The chemical problem at this site was how to cover a long, greasy, helical surface while also satisfying the acidic and polar side chains along its edge. The target was a phasin from Paraburkholderia, and the binder a 94-residue minibinder with two long helices.

Target: MANETTAPTMSLDVKEIVSQIDMAAGLFASAAQSFADLCAVFEAIRAAAPAGSLTARLAQLGINNCETGDSDFTEYSTDFSAYTESCSAALPNHSFRRLHSAEDSLQGGA

Starting binder: DEEDEELEELQDKIDDQQDKVMRKAKKAFKRMEFVMELLKEAIEDFDPDSDSDDFDVAYDMIGDWGEDIIYALKDYIDEAKERSEERREERRRR

Predicted structure:
Amino acid sequence: MANETTAPTMSLDVKEIVSQIDMAAGLFASAAQSFADLCAVFEAIRAAAPAGSLTARLAQLGINNCETGDSDFTEYSTDFSAYTESCSAALPNHSFRRLHSAEDSLQGGA
Amino acid sequence: DEEDEELEELQDKIDDQQDKVMRKAKKAFKRMEFVMELLKEAIEDFDPDSDSDDFDVAYDMIGDWGEDIIYALKDYIDEAKERSEERREERRRR
């Protein structure tokens, strides 16, 4: 398969990796949303719990961790999405063939 | 030759980004596990009579999504590393 290892093969490998990073950016956005949802649950628990109680302390730890998770993974999602857009713009051809799309026009099963 | 070298450098930089993605994915699931444990403990302490089945289902769903995501990323990353090693071996053989 030596004749198949020319420049087009290297370009396709880069596009596959960029697509994988773009998918991960979407997963990080989903994780951030989950942390935001859990944060609201902890806030409700803390509001109902007596001040200084173990329940209130556990809820506060949950709030702190959820806020950190939400903020970090929102930022990571944004950064990796910007990175993949920069990579797509820098590639010599096929900027219209970005593999970021979740549109599965080929699946047809629906 | 100059374009080949630039492409290899770009691939190496993108491989580094994949490693960062993997580390952050592991961080996400570790933090989700910890937060779900805190949630379970807080509810059990607040209302020991509460039914926690809904939280166990949510915990299992997040765990399942985490394992699927990490496994898929590891599979893609392992494939990319194998290709990168093959290219490095080709350069050594000259």

Every structure and outcome here was computed, and nothing was measured. Each trial mutated the working design, the best binder so far. Mutated residues are always the binder's, and the partners they touch are the target's.

The first trial changed alanine 28, which rested against the target's Phe73, to valine. Scoring placed it level with the working design in predicted binding. Valine also reached Phe28 and Ala31, but contacts slipped elsewhere, and the mutation was dropped.

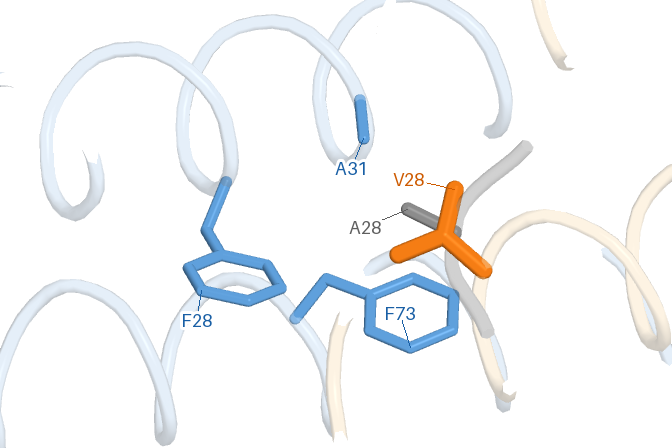
Alanine 28 to valine near Phe28, Ala31 and Phe73, with the old side chain gray, the new one orange and target residues blue. Dashes in these pictures mark polar contacts in a single prediction; the text follows the consensus of the predictions, so the two can differ.

Next, alanine 42, lying against Leu58, became tryptophan. Predicted affinity fell sharply, and the complex could not be modelled with confidence. The indole was probably too large for this spot.

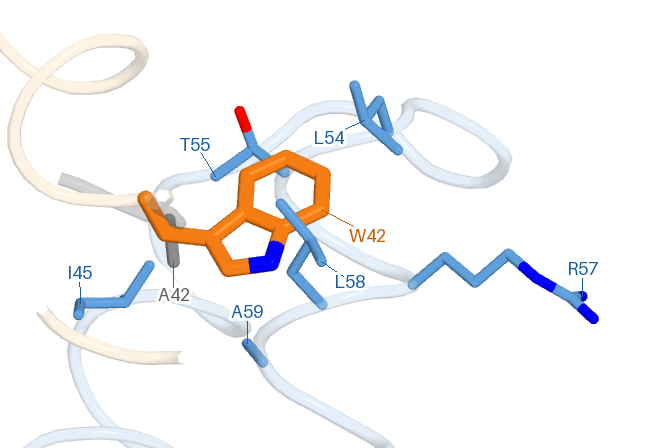
Alanine 42 to tryptophan, laid onto the earlier pose, near Ile45, Thr55 and Leu58.

Leucine 39, which leaned on Phe42, was changed to serine. In terms of binding, this presumably made the binder far inferior. Serine still touched Phe42, but a small hydroxyl side chain likely covered that oily surface poorly.

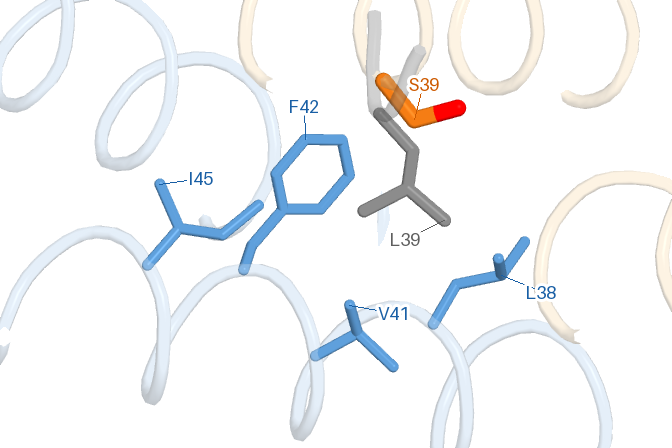
Leucine 39 to serine near Leu38, Val41 and Phe42.

Trial 4 combined glutamine 11 to asparagine with arginine 87 to lysine. The glutamine had touched Val14, and the arginine had formed a salt bridge with Asp13. As far as predicted binding went, the pair was neutral and was set aside. Asparagine only grazed the target, while lysine kept the bridge, suggesting that either cation could serve.

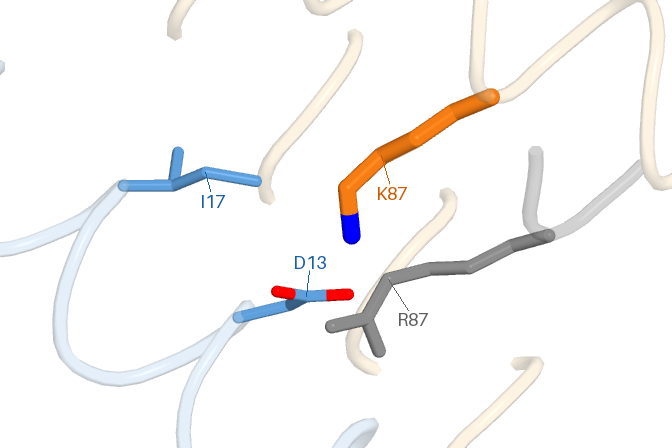
Arginine 87 to lysine near Asp13 and Ile17, with the old binder laid onto the new pose.

Then came aspartate 4 to glutamine, phenylalanine 34 to leucine and leucine 38 to isoleucine. The old residues had brushed Met10, touched Asn65, and lain against Phe42 and Leu61, respectively. Predicted binding was level, so the working design stood. Positions 4 and 34 now made little or no contact, while isoleucine kept both partners and added Gly62, apparently an adequate hydrophobic substitute.

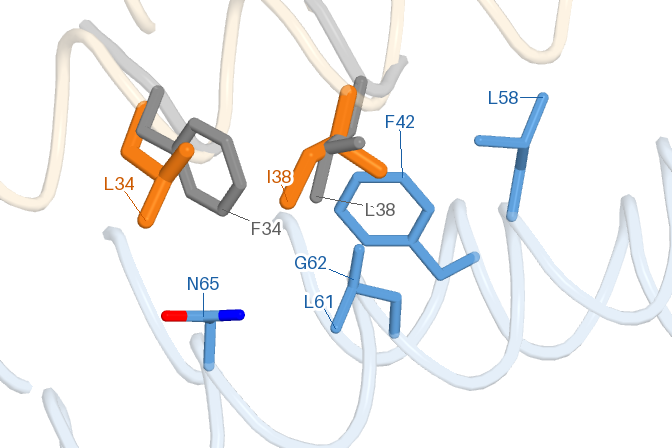
Leucine 38 to isoleucine and phenylalanine 34 to leucine near Phe42, Leu61 and Asn65.

Trial 6 changed lysine 24 to phenylalanine, phenylalanine 34 to tyrosine and tyrosine 76 to asparagine. Their partners had been, in turn, the target's Phe28, Tyr76 and Phe80; Asn65; and Gln20 and Met23. Predicted affinity was maintained, and nothing was adopted. Both new rings kept the old partners, while asparagine lost Met23. Lysine's hydrocarbon stem may already have supplied enough packing.

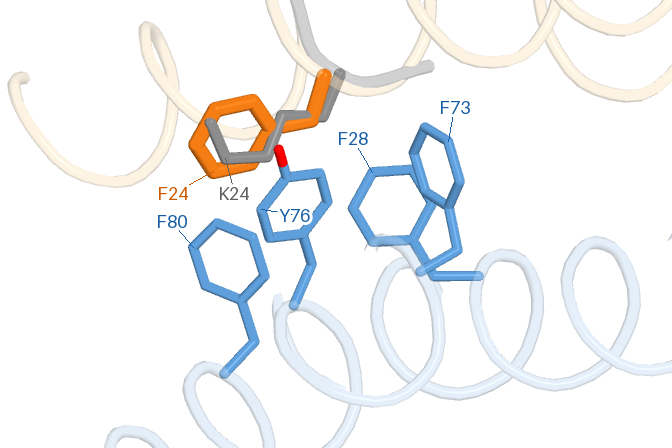
Lysine 24 to phenylalanine near the target's Phe28, Tyr76 and Phe80.

Glutamine 11 to leucine, isoleucine 14 to tryptophan and phenylalanine 46 to arginine came together. The glutamine had touched Val14; the isoleucine, Val14, Ile17, Tyr83 and Cys87; the phenylalanine, Ala48, Ala49 and Thr55. The result was a presumably far inferior binder, with no reliable model of the complex. Crowding at 14 or charge at 46 were plausible but unseparated causes.

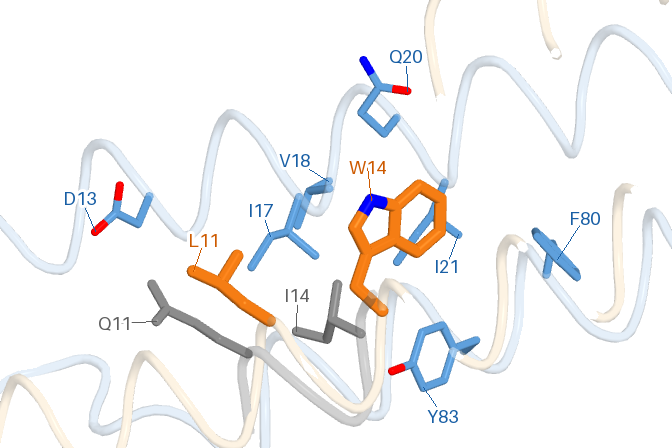
Isoleucine 14 to tryptophan and glutamine 11 to leucine near Ile17, Val18 and Tyr83.

Trial 8 paired arginine 31 to tyrosine with arginine 83 to lysine. The former arginine had touched Phe35 and Thr68 and hydrogen-bonded to Asn65, and the latter had bridged to Glu16. For predicted binding the pair was beneficial, and it entered the working design. Tyrosine covered Phe35, Thr68 and Gly69, lysine lay against Gln20, and the binder's Lys27 gained a salt bridge to Asp72. A flat ring may suit the space over a glycine, although neither mutation was tested alone.

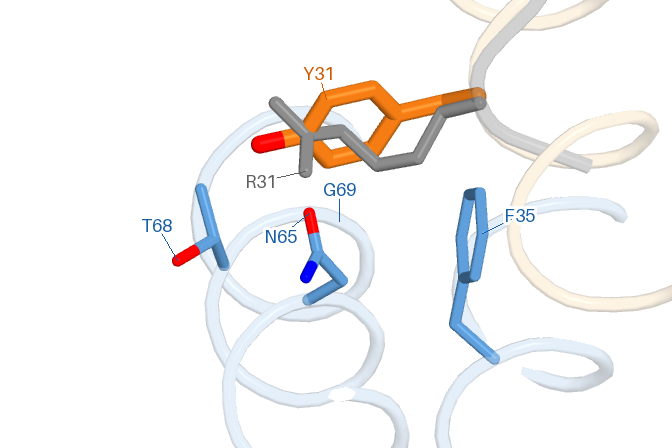
Arginine 31 to tyrosine near Phe35, Asn65, Thr68 and Gly69.

Next were tyrosine 31 to lysine, alanine 42 to valine and tyrosine 76 to tryptophan. Position 31 had the contacts just described, 42 touched Ile45 and Leu58, and 76 spanned Gln20, Met23, Ala24 and Leu27. Scoring put predicted binding below the working design. Most of those contacts survived, but the binder's Lys27 lost Asp72 and its Phe46 lost a backbone hydrogen bond to Thr55. No single mutation could be blamed.

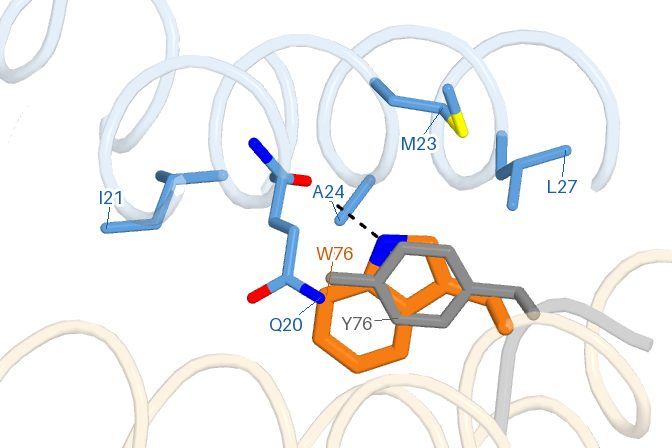
Tyrosine 76 to tryptophan near Gln20, Met23, Ala24 and Leu27.

Trial 10 changed isoleucine 14, then touching Val14, Ile17, Val18 and Cys87, to leucine. Predicted affinity increased, and the mutation was kept. Leucine traded Cys87 for Tyr83, and the binder's Leu10 reached Val14. With size unchanged, the gain probably came from shape, or from leucine's greater comfort in a helix.

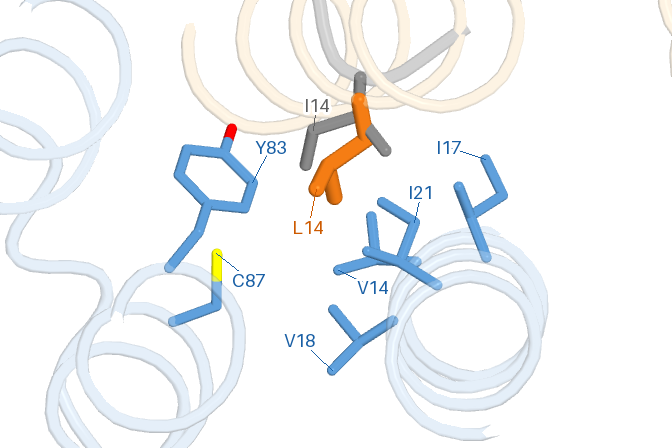
Isoleucine 14 to leucine near Val14, Ile17, Val18 and Tyr83.

Tyrosine 76 to tryptophan was then tried alone, the tyrosine still stretching from Gln20 to Leu27. The binder was presumably inferior to the working design. Tryptophan kept the hydrogen bond to the Gln20 backbone but lost Met23. Since asparagine had also lost Met23 without an overall penalty, albeit alongside other mutations, bulk seemed the likelier trouble.

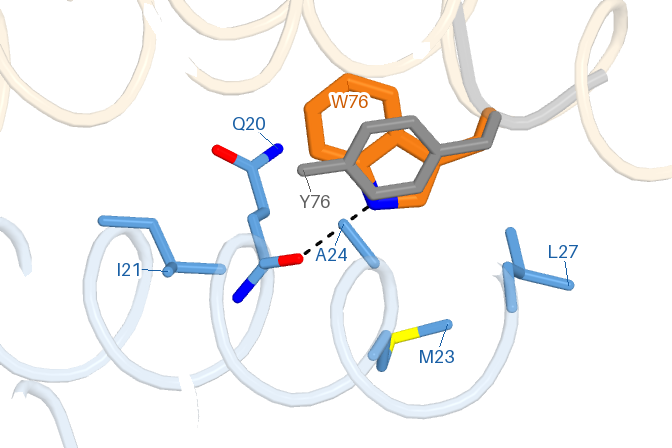
Tyrosine 76 to tryptophan near Gln20, Ile21, Met23 and Leu27.

Trial 12 changed alanine 25 to tryptophan, methionine 36 to tyrosine and leucine 39 to methionine, where the old residues had touched Phe28, Leu38 and Phe42, respectively. For predicted binding, this was strongly detrimental. Tryptophan and methionine found additional partners, whereas tyrosine held none. The larger rings may have disturbed the fit between helices, but the contacts did not settle it.

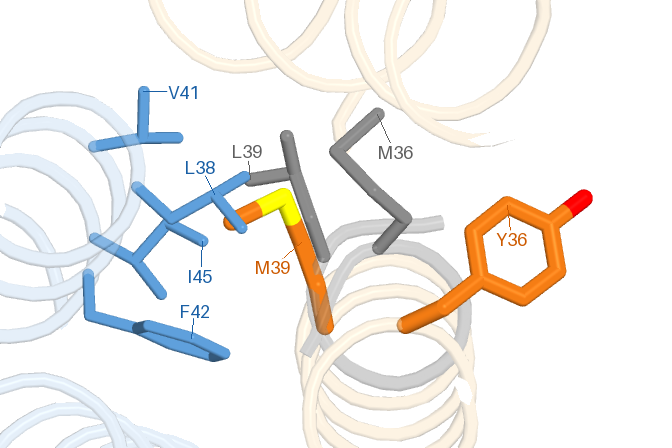
Leucine 39 to methionine and methionine 36 to tyrosine near Leu38, Val41 and Phe42.

Isoleucine 43 to valine came with glutamate 90 to aspartate. The isoleucine had grazed Ile45, and the glutamate had sat near the like-charged Asp13. Predicted binding scored level, and neither was retained. Valine still grazed Ile45, and aspartate made no lasting contact, so shortening the acid apparently offered nothing to bind with.

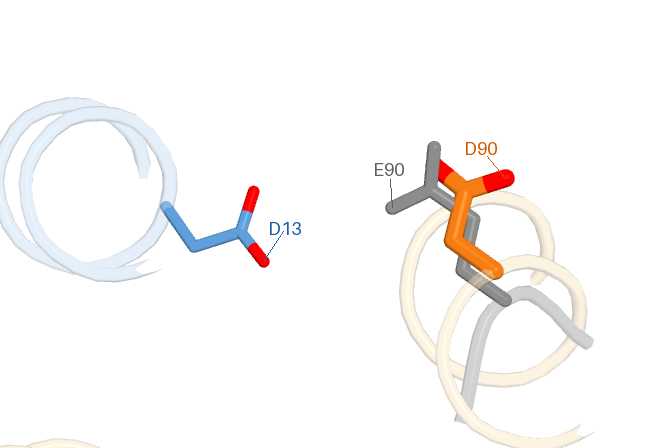
Glutamate 90 to aspartate near Asp13.

Trial 14 combined glutamine 18 to arginine with leucine 38 to alanine, replacing residues that touched Gln20 and, for the leucine, Phe42 and Leu61. Predicted affinity dropped steeply, and no trustworthy arrangement emerged. Alanine may have left a hollow that isoleucine had been able to fill, though the arginine could equally have been responsible.

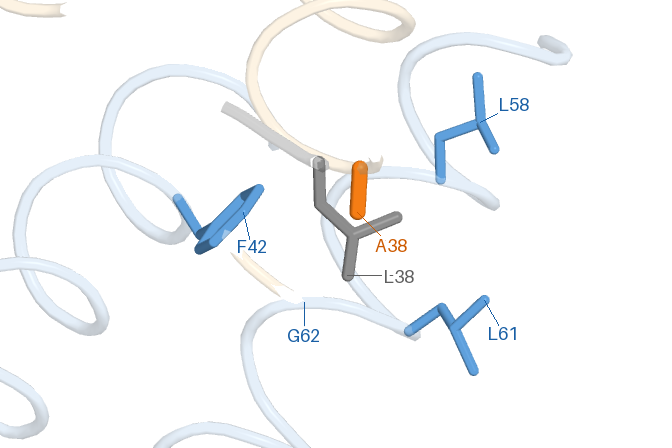
Leucine 38 to alanine near Phe42, Leu58 and Leu61.

Leucine 14, nestled among Val14, Ile17, Val18 and Tyr83, was then changed to alanine. This presumably made an inferior binder. Alanine kept Ile17 and made a backbone hydrogen bond to Tyr83, but lost both valines. A methyl group was probably too small for the pocket.

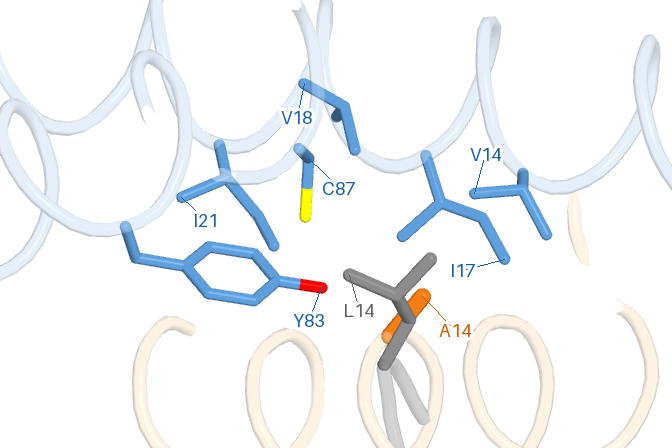
Leucine 14 to alanine near Val14, Ile17, Val18 and Tyr83.

Trial 16 changed aspartate 49 to glutamate, glycine 66 to alanine and glutamate 90 to arginine. The first two had no lasting contacts, and the third sat near Asp13. For predicted binding the set was beneficial, and all three were carried forward. Arginine bridged to Asp13 and Glu16, alanine brushed Ser34, and position 49 stayed clear. Turning repulsion into attraction was an appealing explanation, but alanine may also have steadied the helix.

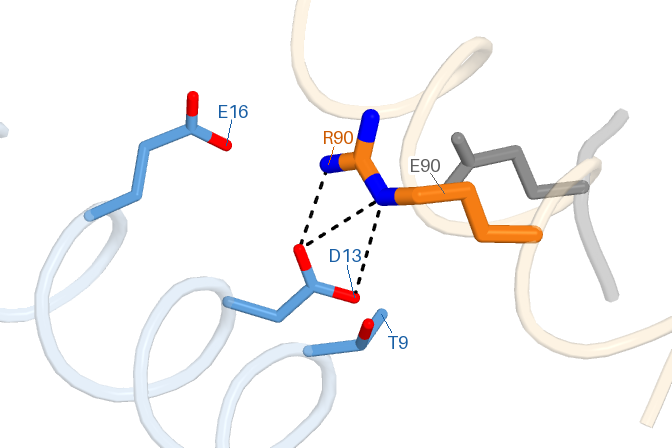
Glutamate 90 to arginine near Thr9, Asp13 and Glu16.

Arginine 87 was changed to serine. By then it lay against Asp13 and Ile17, bridged to Glu16 and hydrogen-bonded to Gln20. Scoring placed predicted binding far below the working design. Serine merely skimmed Asp13. Given lysine's earlier showing, this position seemed to need length and positive charge.

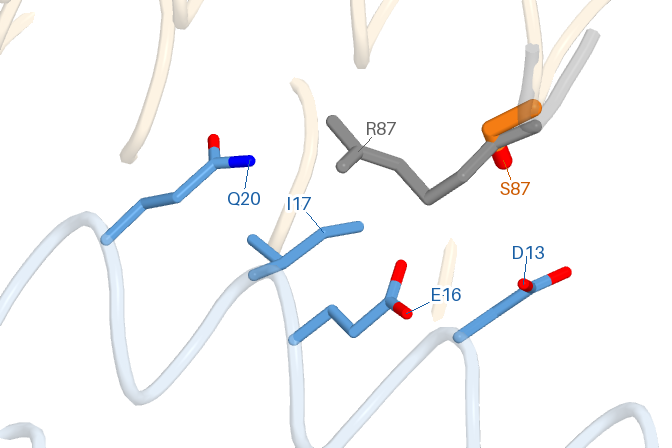
Arginine 87 to serine near Asp13, Glu16, Ile17 and Gln20.

Trial 18 combined valine 21 to glutamine, lysine 24 to leucine and methionine 32 to histidine. These had touched, in turn, the target's Ile21, Phe28 and Phe80; Phe28 and Tyr76; and Ala31 and Phe35. Predicted affinity decreased. Glutamine and leucine added contacts, but histidine hardly reached Phe35. Polar groups on this oily face may have been costly, though none was tested separately.

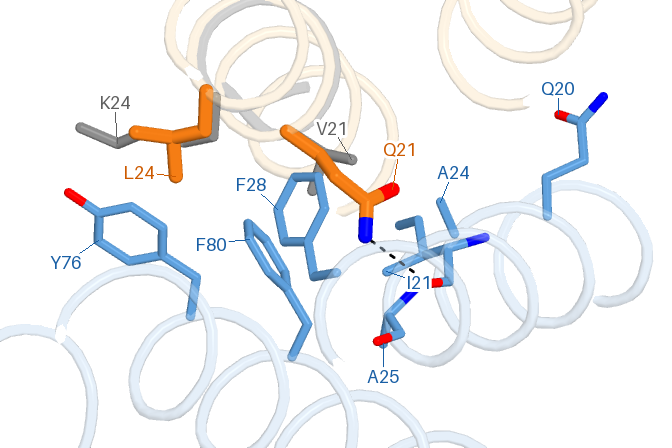
Valine 21 to glutamine and lysine 24 to leucine near Ile21, Phe28 and Phe80.

The best design overall came from trial 16, carrying Leu14, Tyr31, Glu49, Ala66, Lys83 and Arg90. It was predicted to bind far better than the start, through a confidently modelled interface.

Final binder: DEEDEELEELQDKLDDQQDKVMRKAKKAFKYMEFVMELLKEAIEDFDPESDSDDFDVAYDMIGDWAEDIIYALKDYIDEAKEKSEERRERRRRR

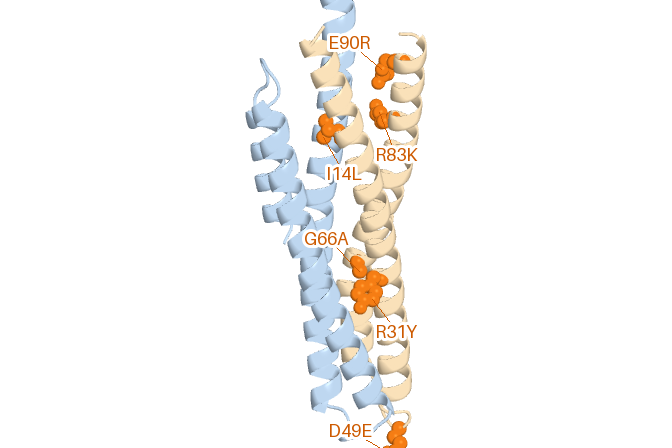
The final complex, with the target pale blue, the binder pale orange and side chains differing from the start as orange spheres.

What did this target want? The predictions favored medium-sized hydrophobic side chains along the binder's first helix: leucine at 14 and 39, and leucine or isoleucine at 38, with Val21, Met32 and Phe46 left in place. They favored a small residue at 42, tyrosine over tryptophan at 76 and, with less certainty, tyrosine at 31. Facing the target's Asp13 and Glu16, they favored a long cation at 87 and probably another at 90. They disfavored tryptophan at 42, alanine at 14 and serine at 39 or 87, and extra contacts alone never guaranteed better predicted binding.